Target: [Ribosomal protein bS18]-alanine N-acetyltransferase from Bacillota

Target sequence: MLLQDLDQVLQVERRAFTAPWSRAAFLGELVENKLARYVVAELDGRVVGYGGLWLILDEGHVTNIAVDPDYRGRKLGDKLLRTLMSLCAANGGRKMTLEVRVSNTVAQNLYRKYGFERVGLRKGYYTDNKEDAIIMWVDLPPMDRVTAGGELI

Starting minibinder: MNYDYKNITYEDLKEDIKELKELAEKGDKKAFDYFLKIAALRFRYYLMYNGDDKEKSEELYKELKELAEKQGQKELASYFNYLYNRFIKGER

The predicted pose of the binder on its target:
Amino acid sequence: MLLQDLDQVLQVERRAFTAPWSRAAFLGELVENKLARYVVAELDGRVVGYGGLWLILDEGHVTNIAVDPDYRGRKLGDKLLRTLMSLCAANGGRKMTLEVRVSNTVAQNLYRKYGFERVGLRKGYYTDNKEDAIIMWVDLPPMDRVTAGGELI
Amino acid sequence: MNYDYKNITYEDLKEDIKELKELAEKGDKKAFDYFLKIAALRFRYYLMYNGDDKEKSEELYKELKELAEKQGQKELASYFNYLYNRFIKGER
Repeated sequence: MLLQDLDQVLQVERRAFTAPWSRAAFLGELVENKLARYVVAELDGRVVGYGGLWLILDEGHVTNIAVDPDYRGRKLGDKLLRTLMSLCAANGGRKMTLEVRVSNTVAQNLYRKYGFERVGLRKGYYTDNKEDAIIMWVDLPPMDRVTAGGELI
Repeated sequence: MNYDYKNITYEDLKEDIKELKELAEKGDKKAFDYFLKIAALRFRYYLMYNGDDKEKSEELYKELKELAEKQGQKELASYFNYLYNRFIKGER
């Protein structure tokens, strides 16, 4: 994600969430934060999704994975998650964590597909409707099993 | 499972803060920077599992942020702000 992507990222954000992040929040993540990593999904030169994480020591914490509602069902969330997991591992990440709504079974199924496991529940986490969050973790493959081409065995 | 991470208490983080203050006073910047990252992860775990007391959580946030700022750790100070907004204020 580059500063020039930000207007399109904000359009995705406002379409994807009832409580969108501000421009200032995204600027803080891109300019002031060397521990954060953000990626965009582009389709036909348009930003149609984004994802991000914080990497502290060997642990990644996913901030968001968002796809424009009009572009759902094209595995863009799948591609964003895989990119974040690869980016985390390439920068020394050994574990990743995220929070997901108990009602968001599509996202939960996607995360389970990539080895994330439910490890807890945070009651009333989401301020819009006081919905509970499922806390999920995944262990990332050890880097010593990566081939010279960067493939995971 | 992450069950070991579920047991980080307010008192555990108060001890982490005490150790960080001692490292800062000694001028051991390498040890301070490394332990601040550990404390940041431990504070996240506390907020995830044991952070229901918002007054205690806000106190810990303020102390950790102040330590990070005084020692020039701007990225970790920003991470503490992120954690505060997400877990204590309940913002996305």

All structures and outcomes here are model-based predictions, untested by experiment.

## Variant 1

What would you expect the binder swap p.Arg44Lys to do to binding?

Prediction: Probably strengthen it. In the binder's second helix, Arg44 forms a salt bridge with target Glu59 and rests against His61. Lysine pairs with target Glu99 instead and adds a hydrogen bond to His61, suggesting that the shorter side chain fits better. This variant becomes the reference, the best design so far, on which further swaps are made.

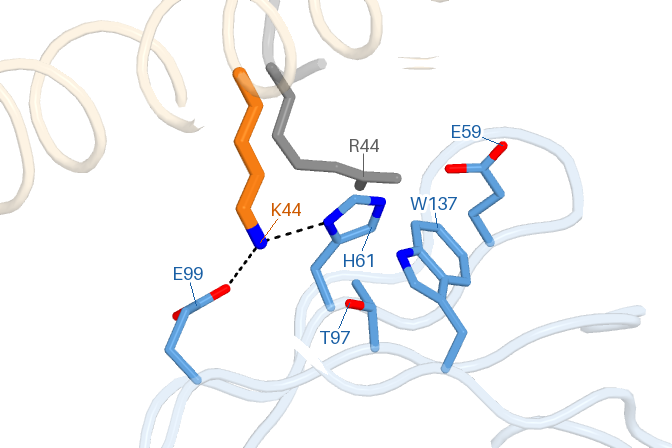
p.Arg44Lys near target Glu59, His61 and Glu99, with the old side chain gray, the new one orange and target residues blue. In every panel, a dashed line is a polar contact in that particular model; the text follows the consensus of the predictions, so the two can differ.

## Variant 2

Judge p.Ile38Tyr, p.Lys44His and p.Gly90Gln together: does modelled binding drop?

Prediction: Yes, sharply. No reliable bound arrangement emerges, so the new contacts are unknown. In the reference, Ile38 grazes target Leu57, Lys44 pairs with Glu99, and the backbone of loop residue Gly90 bonds to Thr127. Lost charge or added bulk could be responsible. The reference stays.

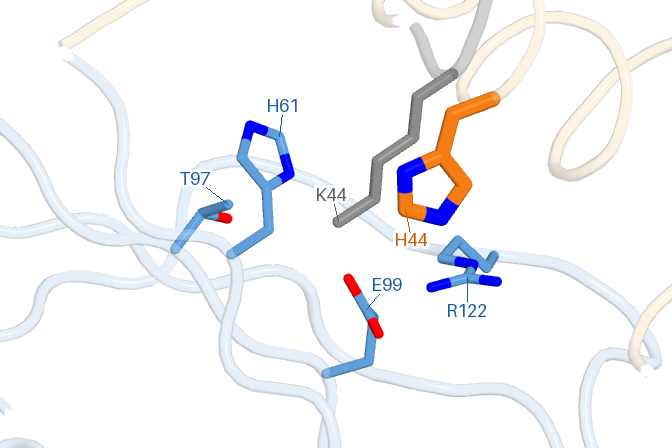
p.Lys44His near target His61, Thr97 and Glu99.

## Variant 3

In which direction do p.Tyr45Arg and p.Tyr79Phe shift predicted affinity?

Prediction: Upward. Arg45 turns tyrosine's hydrogen bond with target Glu59 into a salt bridge and still lies against Trp137, although it sits near the target's positive Lys95. In the binder's fourth helix, Phe79 keeps tyrosine's contacts with target Trp54 and Ile56. Charge pairing and a less polar ring may both help. Both swaps enter the reference.

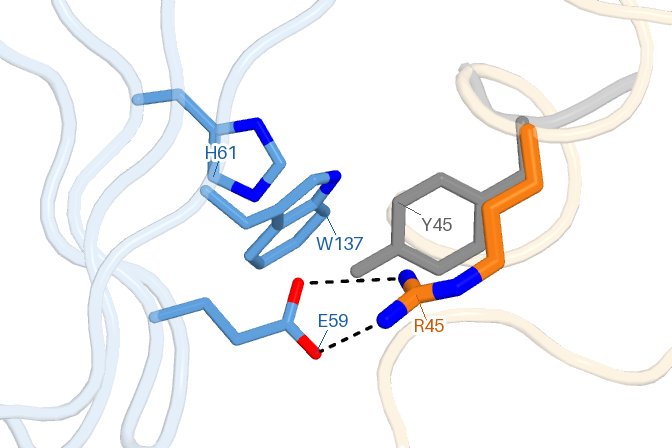
p.Tyr45Arg near target Glu59, His61 and Trp137.

## Variant 4

Does p.Met48Gln reduce the binder's predicted affinity?

Prediction: Yes, affinity seems to decrease. Like methionine, Gln48 touches target Ile135, and it adds hydrogen bonds to Thr97 and Glu99. The contacts do not explain the decline, though in this setting the bonds may not repay the cost of stripping water from an amide. The reference keeps Met48.

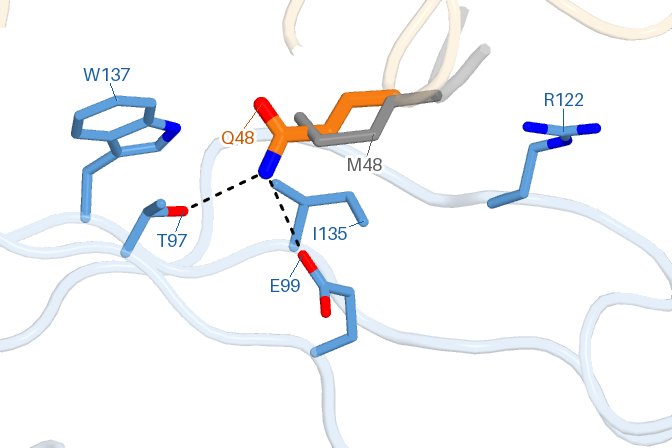
p.Met48Gln near target Thr97, Glu99 and Ile135.

## Variant 5

Does p.Asp52Lys undermine what the reference already does well?

Prediction: No, it roughly keeps pace. Asp52, in a binder loop, forms a salt bridge with target Arg122, whereas lysine finds no lasting partner. That bridge seems dispensable, or is offset by small packing gains elsewhere. The swap is not adopted.

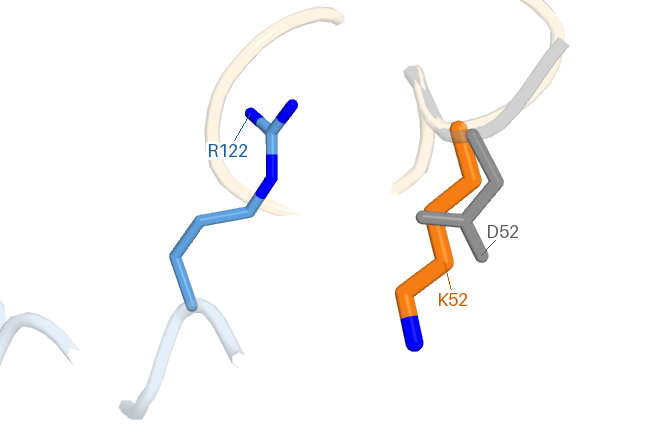
p.Asp52Lys near target Arg122.

## Variant 6

What would you expect p.Leu41Lys and p.Arg92Asn to do to binding?

Prediction: Probably weaken it greatly. Lys41 gains salt bridges with target Asp58 and Glu59, but loses leucine's contact with His61 and puts a charge beside nonpolar Ile56 and Leu57. At the binder's tail, Asn92 stays near target Phe17 and Trp21, but reduces arginine's salt bridge with Glu13 to a hydrogen bond. Either could be costly, and neither is kept.

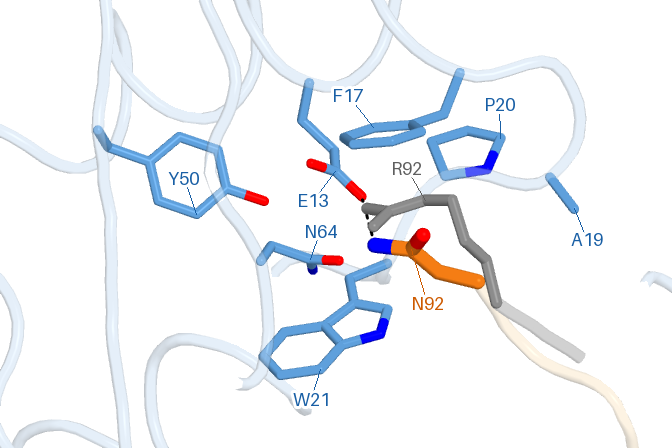
p.Arg92Asn near target Glu13, Phe17 and Trp21.

## Variant 7

Judge p.Lys37Trp with p.Arg45Lys: does modelled binding drop?

Prediction: Yes, steeply, and the binder cannot be placed with confidence. In the reference, Lys37 lies along target Ile56 and Leu57, while Arg45 engages Glu59 and Trp137. Tryptophan may be too bulky, or lysine a poor substitute for arginine's broad, flat tip. The reference stands.

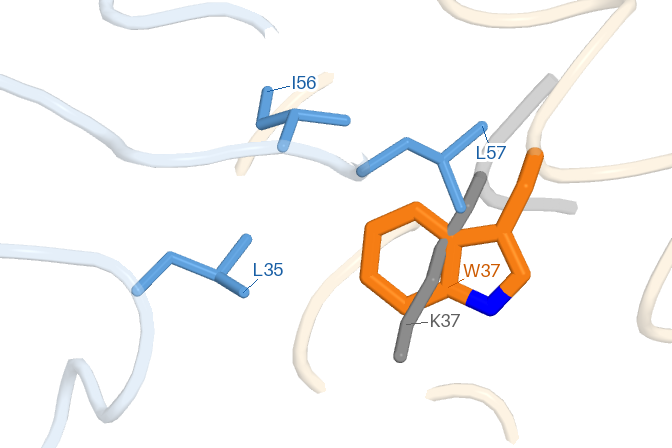
p.Lys37Trp near target Leu35, Ile56 and Leu57.

## Variant 8

Which way do p.Arg45Lys and p.Arg92Phe move predicted affinity?

Prediction: Far downward. Lys45 only brushes target Glu59 and leaves Trp137, so positive charge alone does not preserve arginine's contacts. Phe92 abandons target Glu13, Phe17 and Trp21 for Tyr125 and Tyr126. Two salt bridges vanish together, plausibly explaining the fall. Both swaps are discarded.

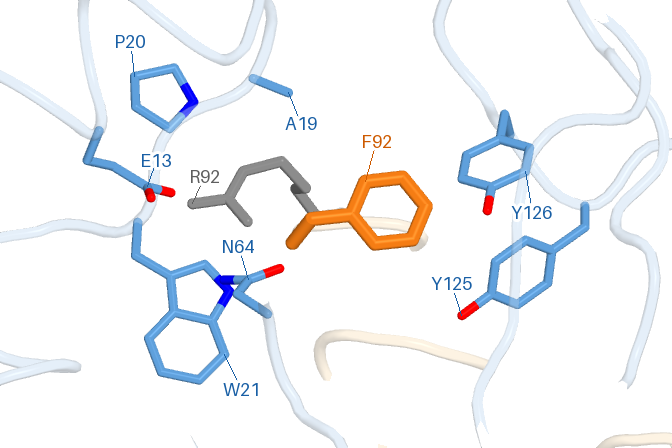
p.Arg92Phe with target Glu13, Trp21, Tyr125 and Tyr126.

## Variant 9

Do p.Ile38Leu and p.Phe87Ser reduce predicted affinity?

Prediction: Yes, it seems to decline. Leu38 meets target Leu57 more fully than isoleucine does. However, little Ser87, in the fourth helix, cannot replace the ring's packing against target Glu99 and Tyr125, offering only a backbone hydrogen bond to Arg122. Losing the ring is the likelier cause. The reference is unchanged.

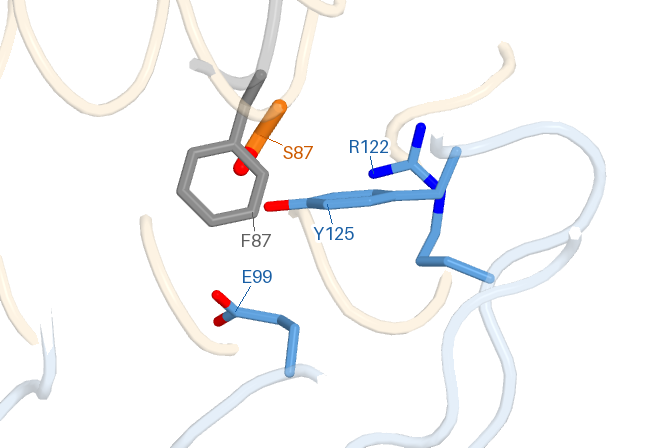
p.Phe87Ser near target Glu99, Arg122 and Tyr125.

## Variant 10

Do p.Tyr3His, p.Leu47His and p.Tyr49Arg undermine the reference?

Prediction: Yes, severely. In the binder's opening loop, His3 touches target Lys95 and Trp137 but lacks tyrosine's hydrogen bond to Asp139. His47 loses leucine's backbone bond to target Arg122, and Arg49 gives up tyrosine's contact with Ile135 without finding another. These losses may add up, and none of the swaps is retained.

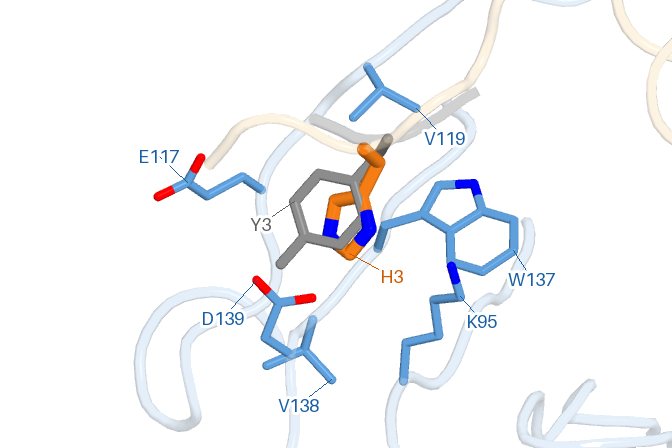
p.Tyr3His near target Lys95, Trp137 and Asp139.

## Variant 11

What would you expect from p.Tyr3Arg, p.Lys44Arg and p.Phe79Tyr?

Prediction: Probably weaker binding. Arg3 loses tyrosine's hold on target Trp137 and Asp139. Arg44 returns from target Glu99 to Glu59, which binder Arg45 also uses. Tyr79 keeps its packing and adds a hydrogen bond to target His61. The result fits the earlier preference for Lys44 without isolating it, and the reference stays.

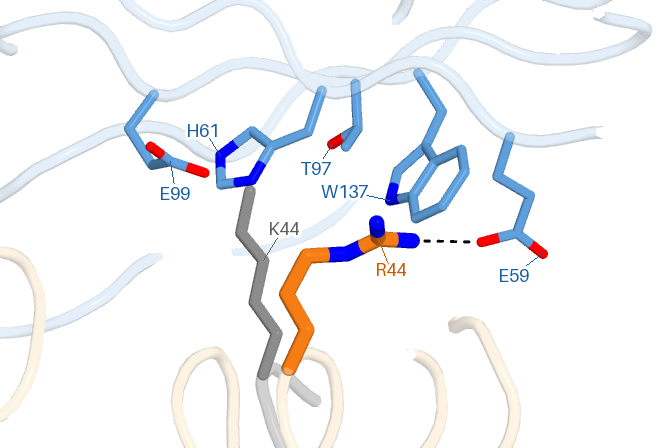
p.Lys44Arg near target Glu59, His61 and Glu99.

## Variant 12

Judge p.Leu41Ile with p.Arg92Tyr: does modelled binding drop?

Prediction: Yes, by a wide margin. Ile41, branched closer to the backbone, keeps target Ile56 and Glu59 but misses Leu57 and His61. Tyr92 leaves the target's Glu13 site, bonding to Arg101 and resting on Tyr126. Leucine's shape and arginine's charge may both matter, and both remain in the reference.

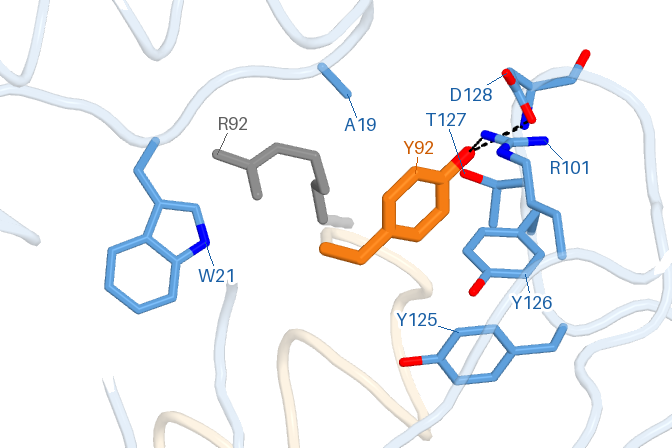
p.Arg92Tyr with target Trp21, Arg101 and Tyr126.

## Variant 13

In which direction do p.Arg45Gln and p.Arg86Gly shift predicted affinity?

Prediction: Strongly downward. Gln45 holds neither target Glu59 nor Trp137. Arg86 forms a salt bridge with target Glu99 and hydrogen bonds to Tyr125 and the Thr63 backbone, whereas glycine merely skims Tyr125 and may loosen the fourth helix. Removing two arginines from acidic partners probably accounts for the drop. Neither swap carries forward.

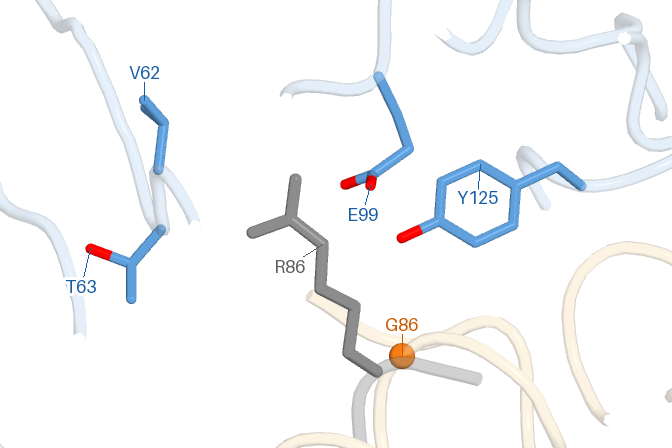
p.Arg86Gly near target Thr63, Glu99 and Tyr125.

## Variant 14

Do p.Lys6Leu, p.Met48Gln and p.Tyr49Met reduce predicted affinity?

Prediction: No, it seems to increase. Loop residue Lys6 has no stable partner, but Leu6 settles against nonpolar target Val119 and Trp137. Met49 trades tyrosine's contact with target Ile135 for Val119 and Gly120. Gln48 again bonds to target Thr97 and Glu99, and now to Trp137 too. Since glutamine alone fares worse, its new neighbors may accommodate it or simply outweigh its cost. All three join the reference.

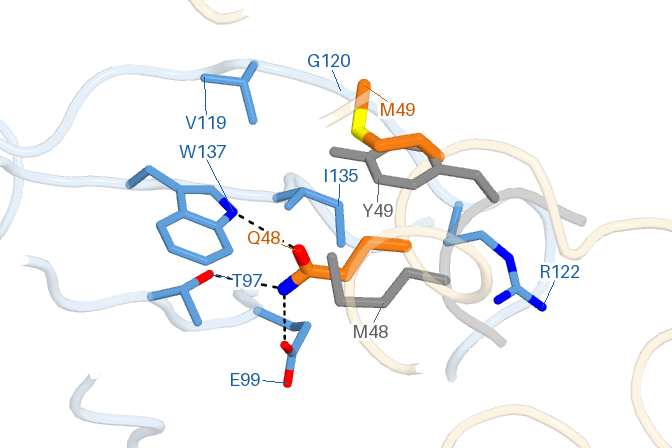
p.Met48Gln and p.Tyr49Met near target Thr97, Glu99, Val119, Gly120 and Trp137.

## Variant 15

Do p.Glu75Leu and p.Ser78Arg undermine the reference?

Prediction: No, they build on it. In the fourth helix, Glu75 touches target Lys34 and Leu35; leucine meets Asn33 and Leu35, a better chemical match for the latter. Ser78 scarcely reaches target Trp54, while arginine lies against Trp54, Gly28 and Asn33 and forms salt bridges with Glu29 and Glu32. Engaging this acidic helix plausibly helps, though the swaps' shares are unresolved. Both are kept.

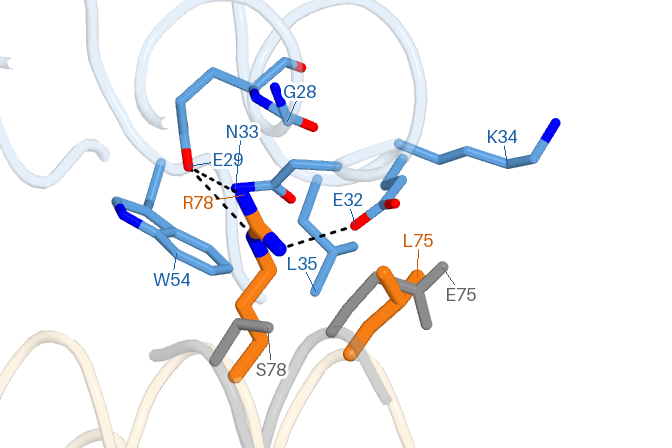
p.Glu75Leu and p.Ser78Arg near target Glu29, Glu32, Asn33, Leu35 and Trp54.

## What the target favors

Variant 15 is the best overall, predicted to bind far better than the starting design through a confidently modelled interface.

Final sequence: MNYDYLNITYEDLKEDIKELKELAEKGDKKAFDYFLKIAALRFKRYLQMNGDDKEKSEELYKELKELAEKQGQKLLARFFNYLYNRFIKGER

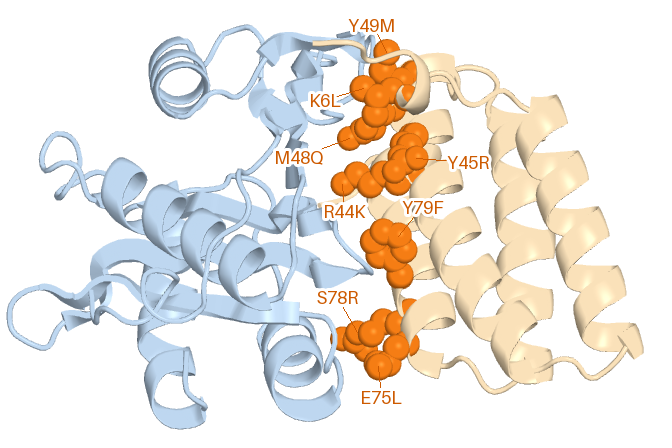
The final complex, with the target pale blue, the binder pale orange and side chains that differ from the start as orange spheres.

The predictions favor positive binder side chains that reach the target's glutamates: Lys44 and Arg86 for Glu99, Arg45 for Glu59, Arg78 for Glu29 and Glu32, and Arg92 for Glu13. Shape counts too, with lysine preferred over arginine at 44 and arginine apparently preferred at 45.

They also favor nonpolar packing: binder Leu41 on target Ile56 and Leu57, Phe79 on Trp54, Phe87 on Tyr125, Leu75 on Leu35, and Leu6 and Met49 around Val119. Gln48 is supported only alongside those last two.

The models disfavor variants that replace Tyr3, Leu41, Arg86 or Arg92, shrink Phe87, or put tryptophan at 37, though each such change comes with other swaps. Extra hydrogen bonds alone do not guarantee better predicted binding.